# Design review: a minibinder against a Flavobacteriaceae plasmid stabilization protein

The starting design was a 64-residue, three-helix minibinder lying across a helix, a strand and neighbouring loops of its target, a plasmid stabilization protein from Flavobacteriaceae. All structures and binding outcomes here were computed, not measured.

Target sequence: MEVVWGKKAENSYFKELERINNYHSQKEVENFKKLVDQIIYNLKTSVLEGKVSQKTKFNSFVISKQTTLYFDVNKEKSRLELLLFWQNKEDPSKLIEFLKEFE

Starting binder: MTKKQAKKLRKLLKKLEKARDAFVDMFDANPDFAGDPELVKASMELQNTIIDIEDILDEWEEEQ

Predicted starting complex, target first:
């Protein structure tokens, strides 16, 4: 299965790396990158039976207490589409607004 | 479902959320755990159960 990074997923991923570097360290940035890489690998190569929430309409996986990955599985094109790395403490109404653009 | 049953289900949901948080803390503390496909699958199944229960409660509340 091919992994495709959406523009918002790229932007939110790099914003999260920047936040971790500012409040923690480069070592913790590398740990987060490793965690994300391993989760994406397992999502694309294993059973990808994520649930679609009625609230968000997309698959999700809580990566850490701070970050949730929103993604979509396009089985017809054999693609795992990364949509957004969401900051869990942010306003939930902003989440719905961001995700509406992918519907 | 009754109001009493919905309250019990919300209490169960809170316990599952705590278990989910403990799971993701394990991955955050040691990313090598996320290299194990069985652990990632277990975490995903727990998160999916939480989503299912949330949807059940949301539908019940909308009908009230």
């Amino acid at each position: 299965m091919e992994v495709v990074w959406g523009k918002k997923a790229e932007n939110s991923y790099f914003k999260e790396l920047e936040r971790i570097n500012n409040y923690h360290s480069q070592k913790e940035v590398e740990n987060f990158k490793k965690l994300v890489d391993q989760i994406i690998y397992n999502l694309k190569t294993s059973v990808l039976e994520g649930k679609v929430s009625q609230k968000t309409k997309f698959n999700s996986f809580v990566i850490s207490k701070q970050t949730t990955l929103y993604f979509d599985v396009n089985k017809e094109k054999s693609r795992l589409e990364l949509l957004l790395f969401w900051q869990n403490k942010e306003d939930p109404s902003k989440l719905i607004e961001f995700l509406k653009e992918f519907e | 479902m009754t109001k009493k049953q919905a309250k019990k289900l919300r209490k169960l949901l809170k316990k599952l959320e705590k278990a989910r948080d403990a799971f993701v803390d394990m991955f955050d503390a040691n990313p090598d755990f996320a290299g194990d496909p069985e652990l990632v699958k277990a975490s995903m199944e727990l998160q999916n159960t939480i989503i299912d229960i949330e949807d059940i409660l949301d539908e019940w509340e909308e009908e009230q």

Binder helix 1 lay against target V62 to K65 and reached target L35. Helix 2 followed the target helix from N31 to N42. Helix 3 covered target F61 and ran along the target's E49 to K55 stretch. Salt bridges joined binder D25, D32, D52 and D58 to target K65, K34, K51 and K55, respectively. Each round altered the incumbent, meaning the best design so far.

## 1. Q47H and N48D

In helix 3, Q47 touched target F61 and V62 and hydrogen-bonded to the V62 backbone, while N48 bonded to the backbone of target E49 and K51. With both substitutions introduced, the predicted verdict for binding was impairment. No reliable pose emerged, and the starting design stayed. Disrupted backbone bonds are a plausible cause, though neither substitution was isolated.

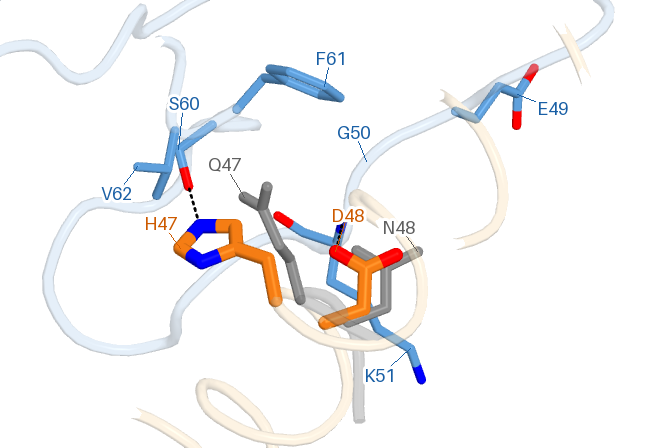
Q47H and N48D beside target E49 to K51 and S60 to V62, with old side chains gray, new ones orange and target residues blue. The close-ups each come from a single predicted structure, whose polar contacts are dashed; a bond that most other predictions lack is treated as absent in the text.

## 2. A34Q

Binder A34, in helix 2, made a backbone hydrogen bond to target N42. Glutamine here weakened predicted affinity and was dropped. The binder's placement became uncertain, perhaps because a longer side chain fits poorly so near the target helix.

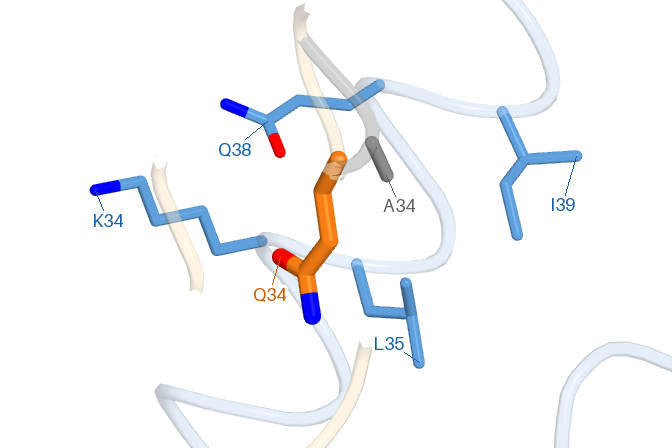
A34Q overlaid on the earlier pose, near target K34, L35, Q38 and I39.

## 3. Q47D

Binder Q47 lay against target F61 while bonding to the V62 backbone. On this prediction, Q47D would make binding weaker, so glutamine stayed. Aspartate kept a backbone bond to target V62 but lost F61, suggesting that the shorter, charged side chain could not do both jobs.

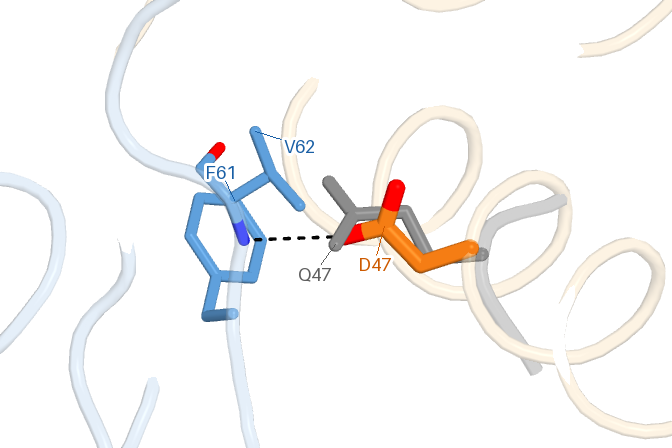
Q47D beside target F61 and V62.

## 4. R20W

Binder R20, in helix 1, rested on target V62. There was reason to expect far weaker binding from R20W, which was rejected. The complex could not be modelled with confidence. A rigid ring may fit badly where flexible arginine can bend around the valine.

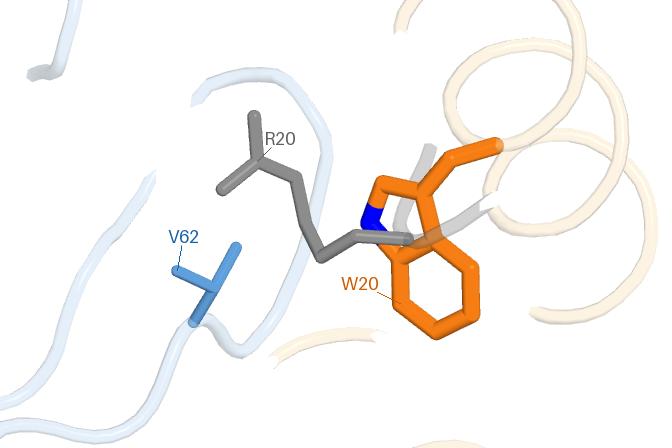
R20W beside target V62.

## 5. S43D and I51R

In helix 3, S43 touched target F61, and I51 touched target K51 and S53. After these substitutions, the binder showed a computed loss in affinity, and the incumbent stood. No dependable pose remained. Either an acid beside an aromatic ring or a positive charge beside a lysine could be responsible.

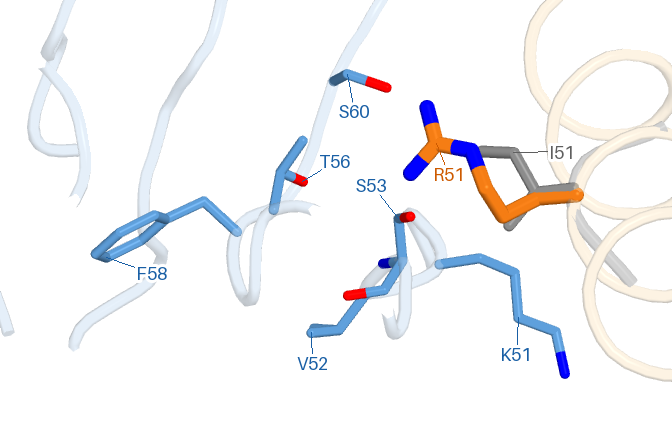
I51R overlaid on the earlier pose, with target residues including K51 and S53.

## 6. D28M

Binder D28, in helix 1, only grazed target L35 and S64. With methionine introduced, the predicted verdict was improvement, and this variant became the incumbent. M28 settled against target F32, L35 and S64 and made a backbone hydrogen bond to N31. Binder A34 gained contact with target Q38 and binder V40 with target I39, while binder G35 lost its bond to Q38. A flexible nonpolar chain probably suited this largely hydrophobic patch better than a carboxylate.

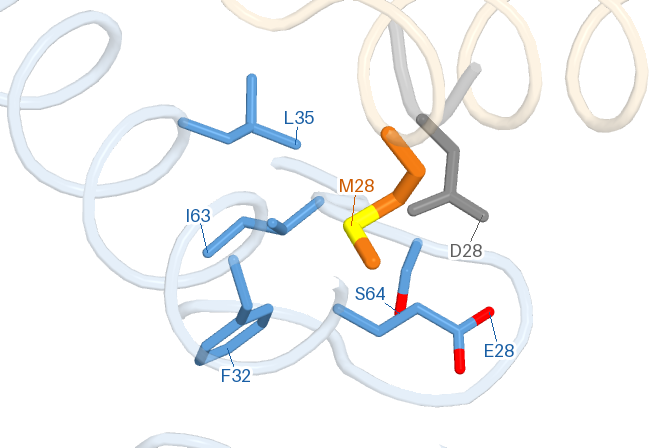
D28M among target E28, F32, L35, I63 and S64.

## 7. F27M and E59G

F27 in helix 1 leaned on target L35, while E59 in helix 3 scarcely reached target Q54. The pair weakened modelled affinity and was discarded. M27 still met L35, but G59 had no lasting contact. Helix 3 gained contacts elsewhere as helices 1 and 2 lost some, including the salt bridge to target K34. Removing the ring or loosening the helix with glycine may have shifted the binder.

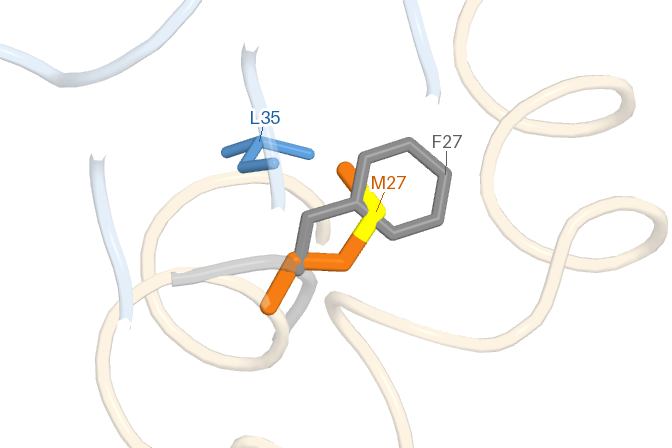
F27M beside target L35.

## 8. D25E and D32E

D25 in helix 1 and D32 in helix 2 formed salt bridges with target K65 and K34. On this prediction, lengthening both acids would leave binding about the same, and the incumbent stayed. E25 still touched K65, but both bridges disappeared, along with some helix 3 contacts. These charge pairs may therefore contribute little.

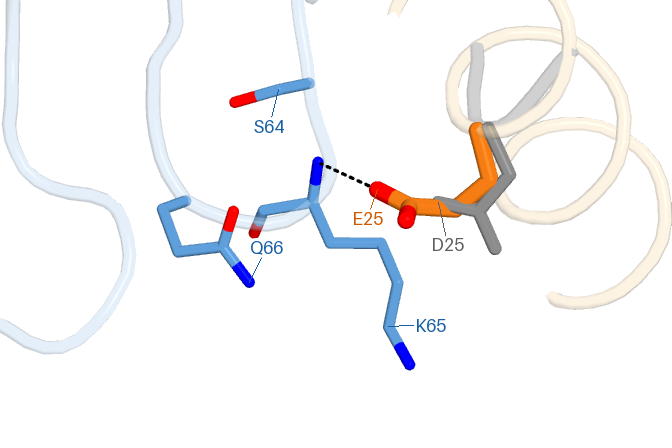
D25E beside target S64, K65 and Q66.

## 9. M44Q and I51V

In helix 3, M44 nestled among target L48, E49, G50 and F61, and I51 met target K51 and S53. There was reason to expect weaker binding, so neither substitution was kept. Q44 retained L48 and F61 and bonded to the E49 backbone, while V51 kept isoleucine's partners. Binder V40 and K41 lost contacts. Reduced nonpolar surface at either substituted position could explain the decline.

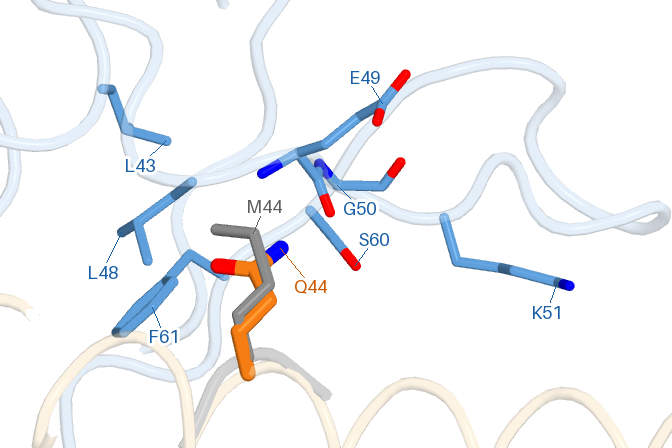
M44Q among target residues including L48, E49, G50 and F61.

## 10. V40A and N48K

In helix 3, V40 touched target I39 and N42, and N48 bonded to the backbone of target K51. After both substitutions, the binder showed a predicted gain in affinity and became the incumbent. A40 now met target L48, while binder K48 lay along target G50 and K51 and bonded to the E49 backbone. Binder K41 lost target L48, and M44 lost target G50. Lysine's reach or alanine's smaller size may have improved the fit against this loop.

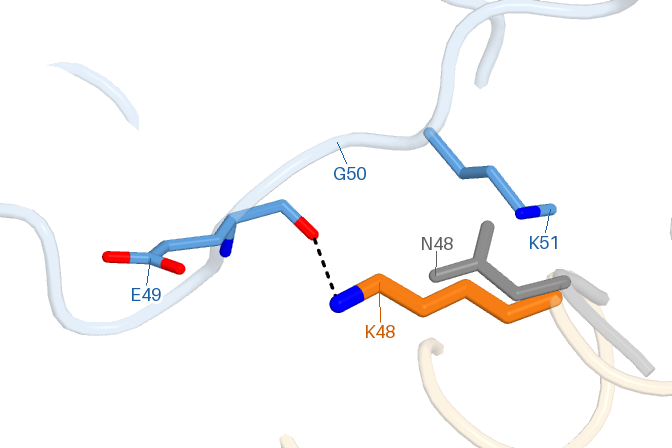
N48K beside target E49, G50 and K51.

## 11. Q47M and D58E

Binder Q47 held target F61 and V62, whereas D58, farther along helix 3, only brushed target K55. With this pair introduced, the computed verdict was severe impairment, and it was rejected. No trustworthy pose resulted. Methionine lacks the amide that bonded to the target backbone, making it the likelier, though unproven, cause.

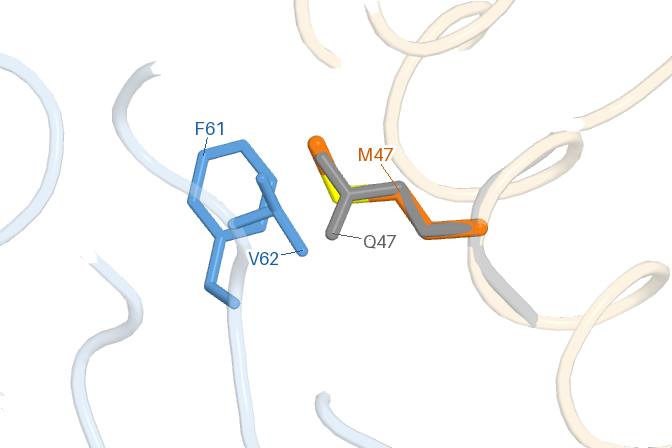
Q47M overlaid on the earlier pose, beside target F61 and V62.

## 12. Q47N

This substitution shortened binder Q47, the partner of target F61 and V62, by one carbon. It greatly weakened predicted affinity and was dropped. The binder had no convincing placement. Because asparagine retains the amide, reach probably matters as well as hydrogen-bonding chemistry.

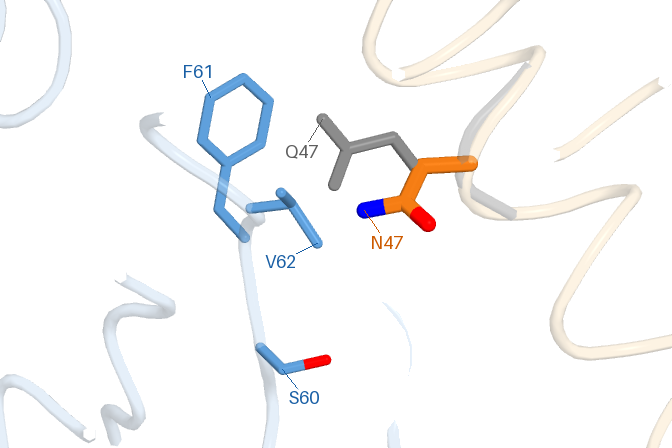
Q47N overlaid on the earlier pose, beside target S60, F61 and V62.

## 13. M28Y and P31R

Binder M28 sat against target F32, L35 and S64, and P31 in helix 2 against target N31, K34 and L35. On this prediction, the pair would make binding much weaker, so the incumbent stood. The pose was unresolved. Tyrosine may have crowded the patch, or arginine may have altered the backbone and repelled target K34.

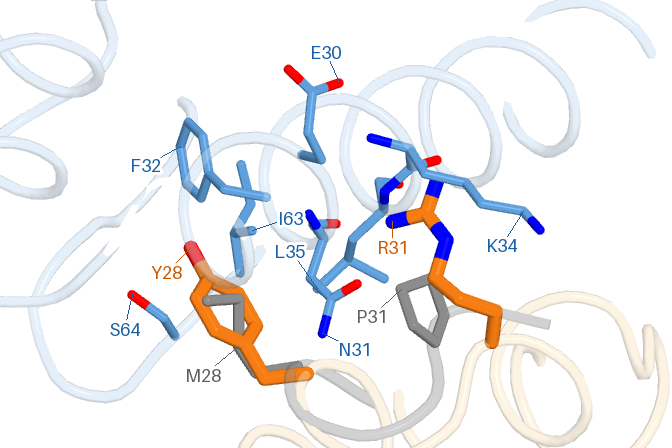
M28Y and P31R overlaid on the earlier pose, with target residues including N31, F32, K34 and L35.

## 14. P37W

Binder P37, early in helix 3, made only glancing contact with target V47. There was reason to expect far weaker binding with tryptophan, and proline stayed. No reliable arrangement was found. The ring may have been too bulky, or proline may help shape the start of the helix.

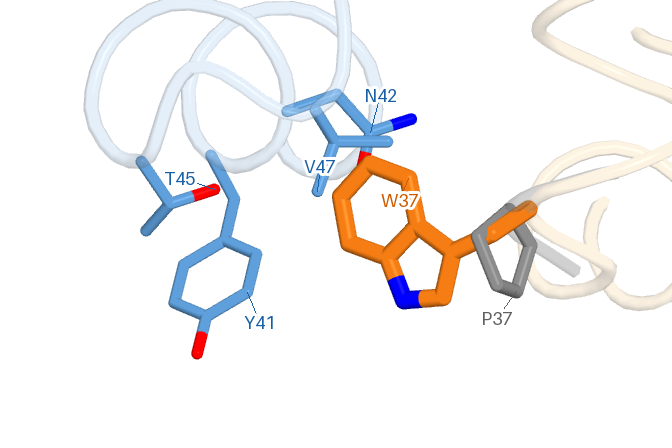
P37W overlaid on the earlier pose, near target Y41, N42, T45 and V47.

## 15. R20Y and M44F

Binder R20 touched target V62, and binder M44 touched target L48 and F61. After these substitutions, the design showed a large predicted loss in affinity and was set aside. Its position on the target was uncertain. The resemblance to R20W casts suspicion on tyrosine, although this round could not separate the two effects.

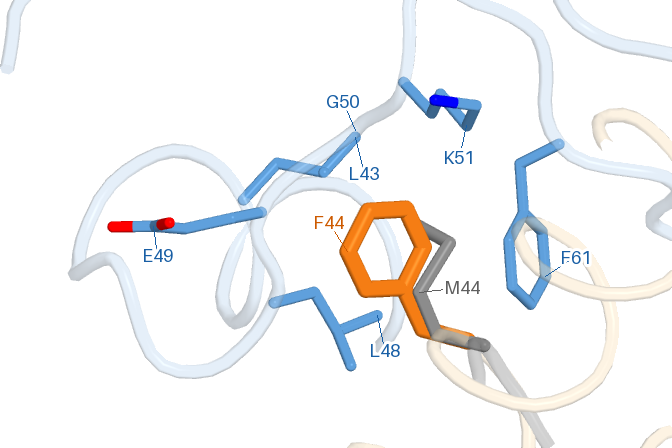
M44F overlaid on the earlier pose, with target residues including L43, L48 and F61.

## 16. A19Q and W60Y

Neither A19 in helix 1 nor W60 in helix 3 touched the target consistently. With both replaced, the predicted verdict was improvement, giving a new incumbent. Q19 and Y60 made no lasting target contacts either, so the contacts do not explain the gain.

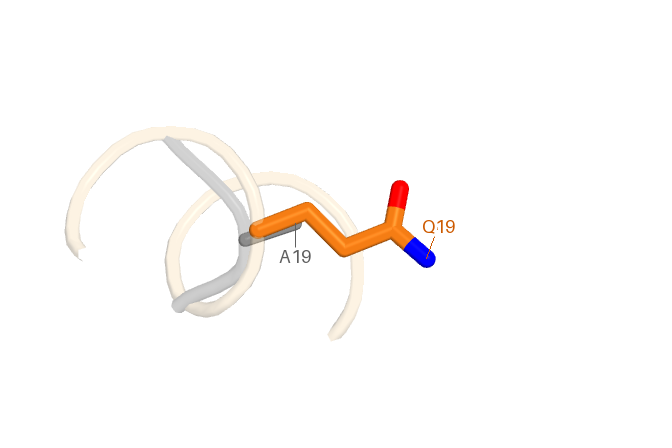
A19Q, with no target residue near enough to draw.

## 17. M44F

Binder M44, still against target L48 and F61, was now changed alone. Predicted affinity was left about as it was, and methionine stayed. F44 added target E49 and G50, but binder K48 lost its hold on those residues and A40 lost target L48. These changes may have cancelled out, and the tolerance of phenylalanine further implicates R20Y in round 15.

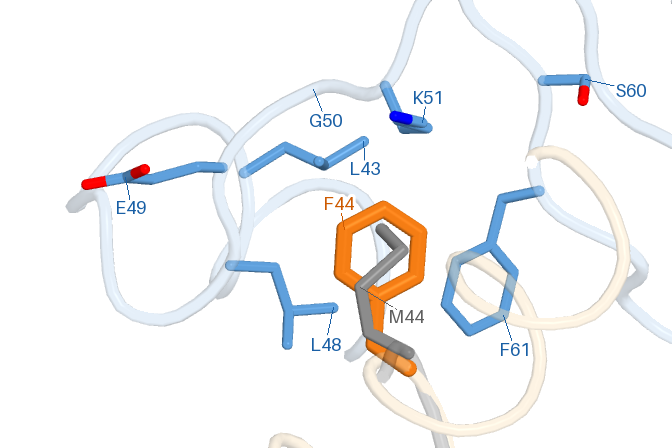
M44F among target residues including L48, E49, G50 and F61.

## The best design and what the target favors

The best design came from round 16 and carried A19Q, D28M, V40A, N48K and W60Y. It was predicted to bind far better than the start, with a confidently modelled interface.

Final binder: MTKKQAKKLRKLLKKLEKQRDAFVDMFMANPDFAGDPELAKASMELQKTIIDIEDILDEYEEEQ

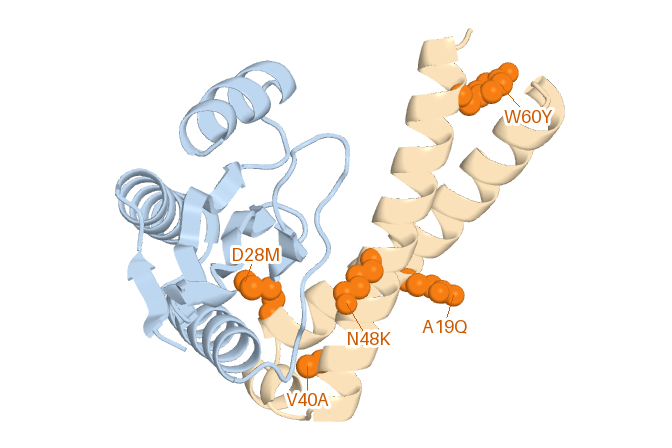
The final complex, with the target pale blue, the binder pale orange and side chains that differ from the start as orange spheres.

The predictions favor glutamine at binder position 47, reaching both target F61 and the V62 backbone, and methionine at 28, covering target F32 and L35. Binder position 44 appears to suit a sizeable hydrophobic residue, either methionine or phenylalanine, against target L48 and F61. A small binder A40 with a long K48 is favored along the target's L48 to K51 loop, though only the pair was tested, as was also true of binder Q19 with Y60. The salt bridges to target K34 and K65 seem dispensable.

The predictions argue against shortening or replacing binder Q47, against aromatic residues at 20, and against added bulk at 34 or 37. On the less direct evidence of paired substitutions, they also favor keeping binder F27, P31 and I51 for nonpolar packing and leaving position 43 uncharged.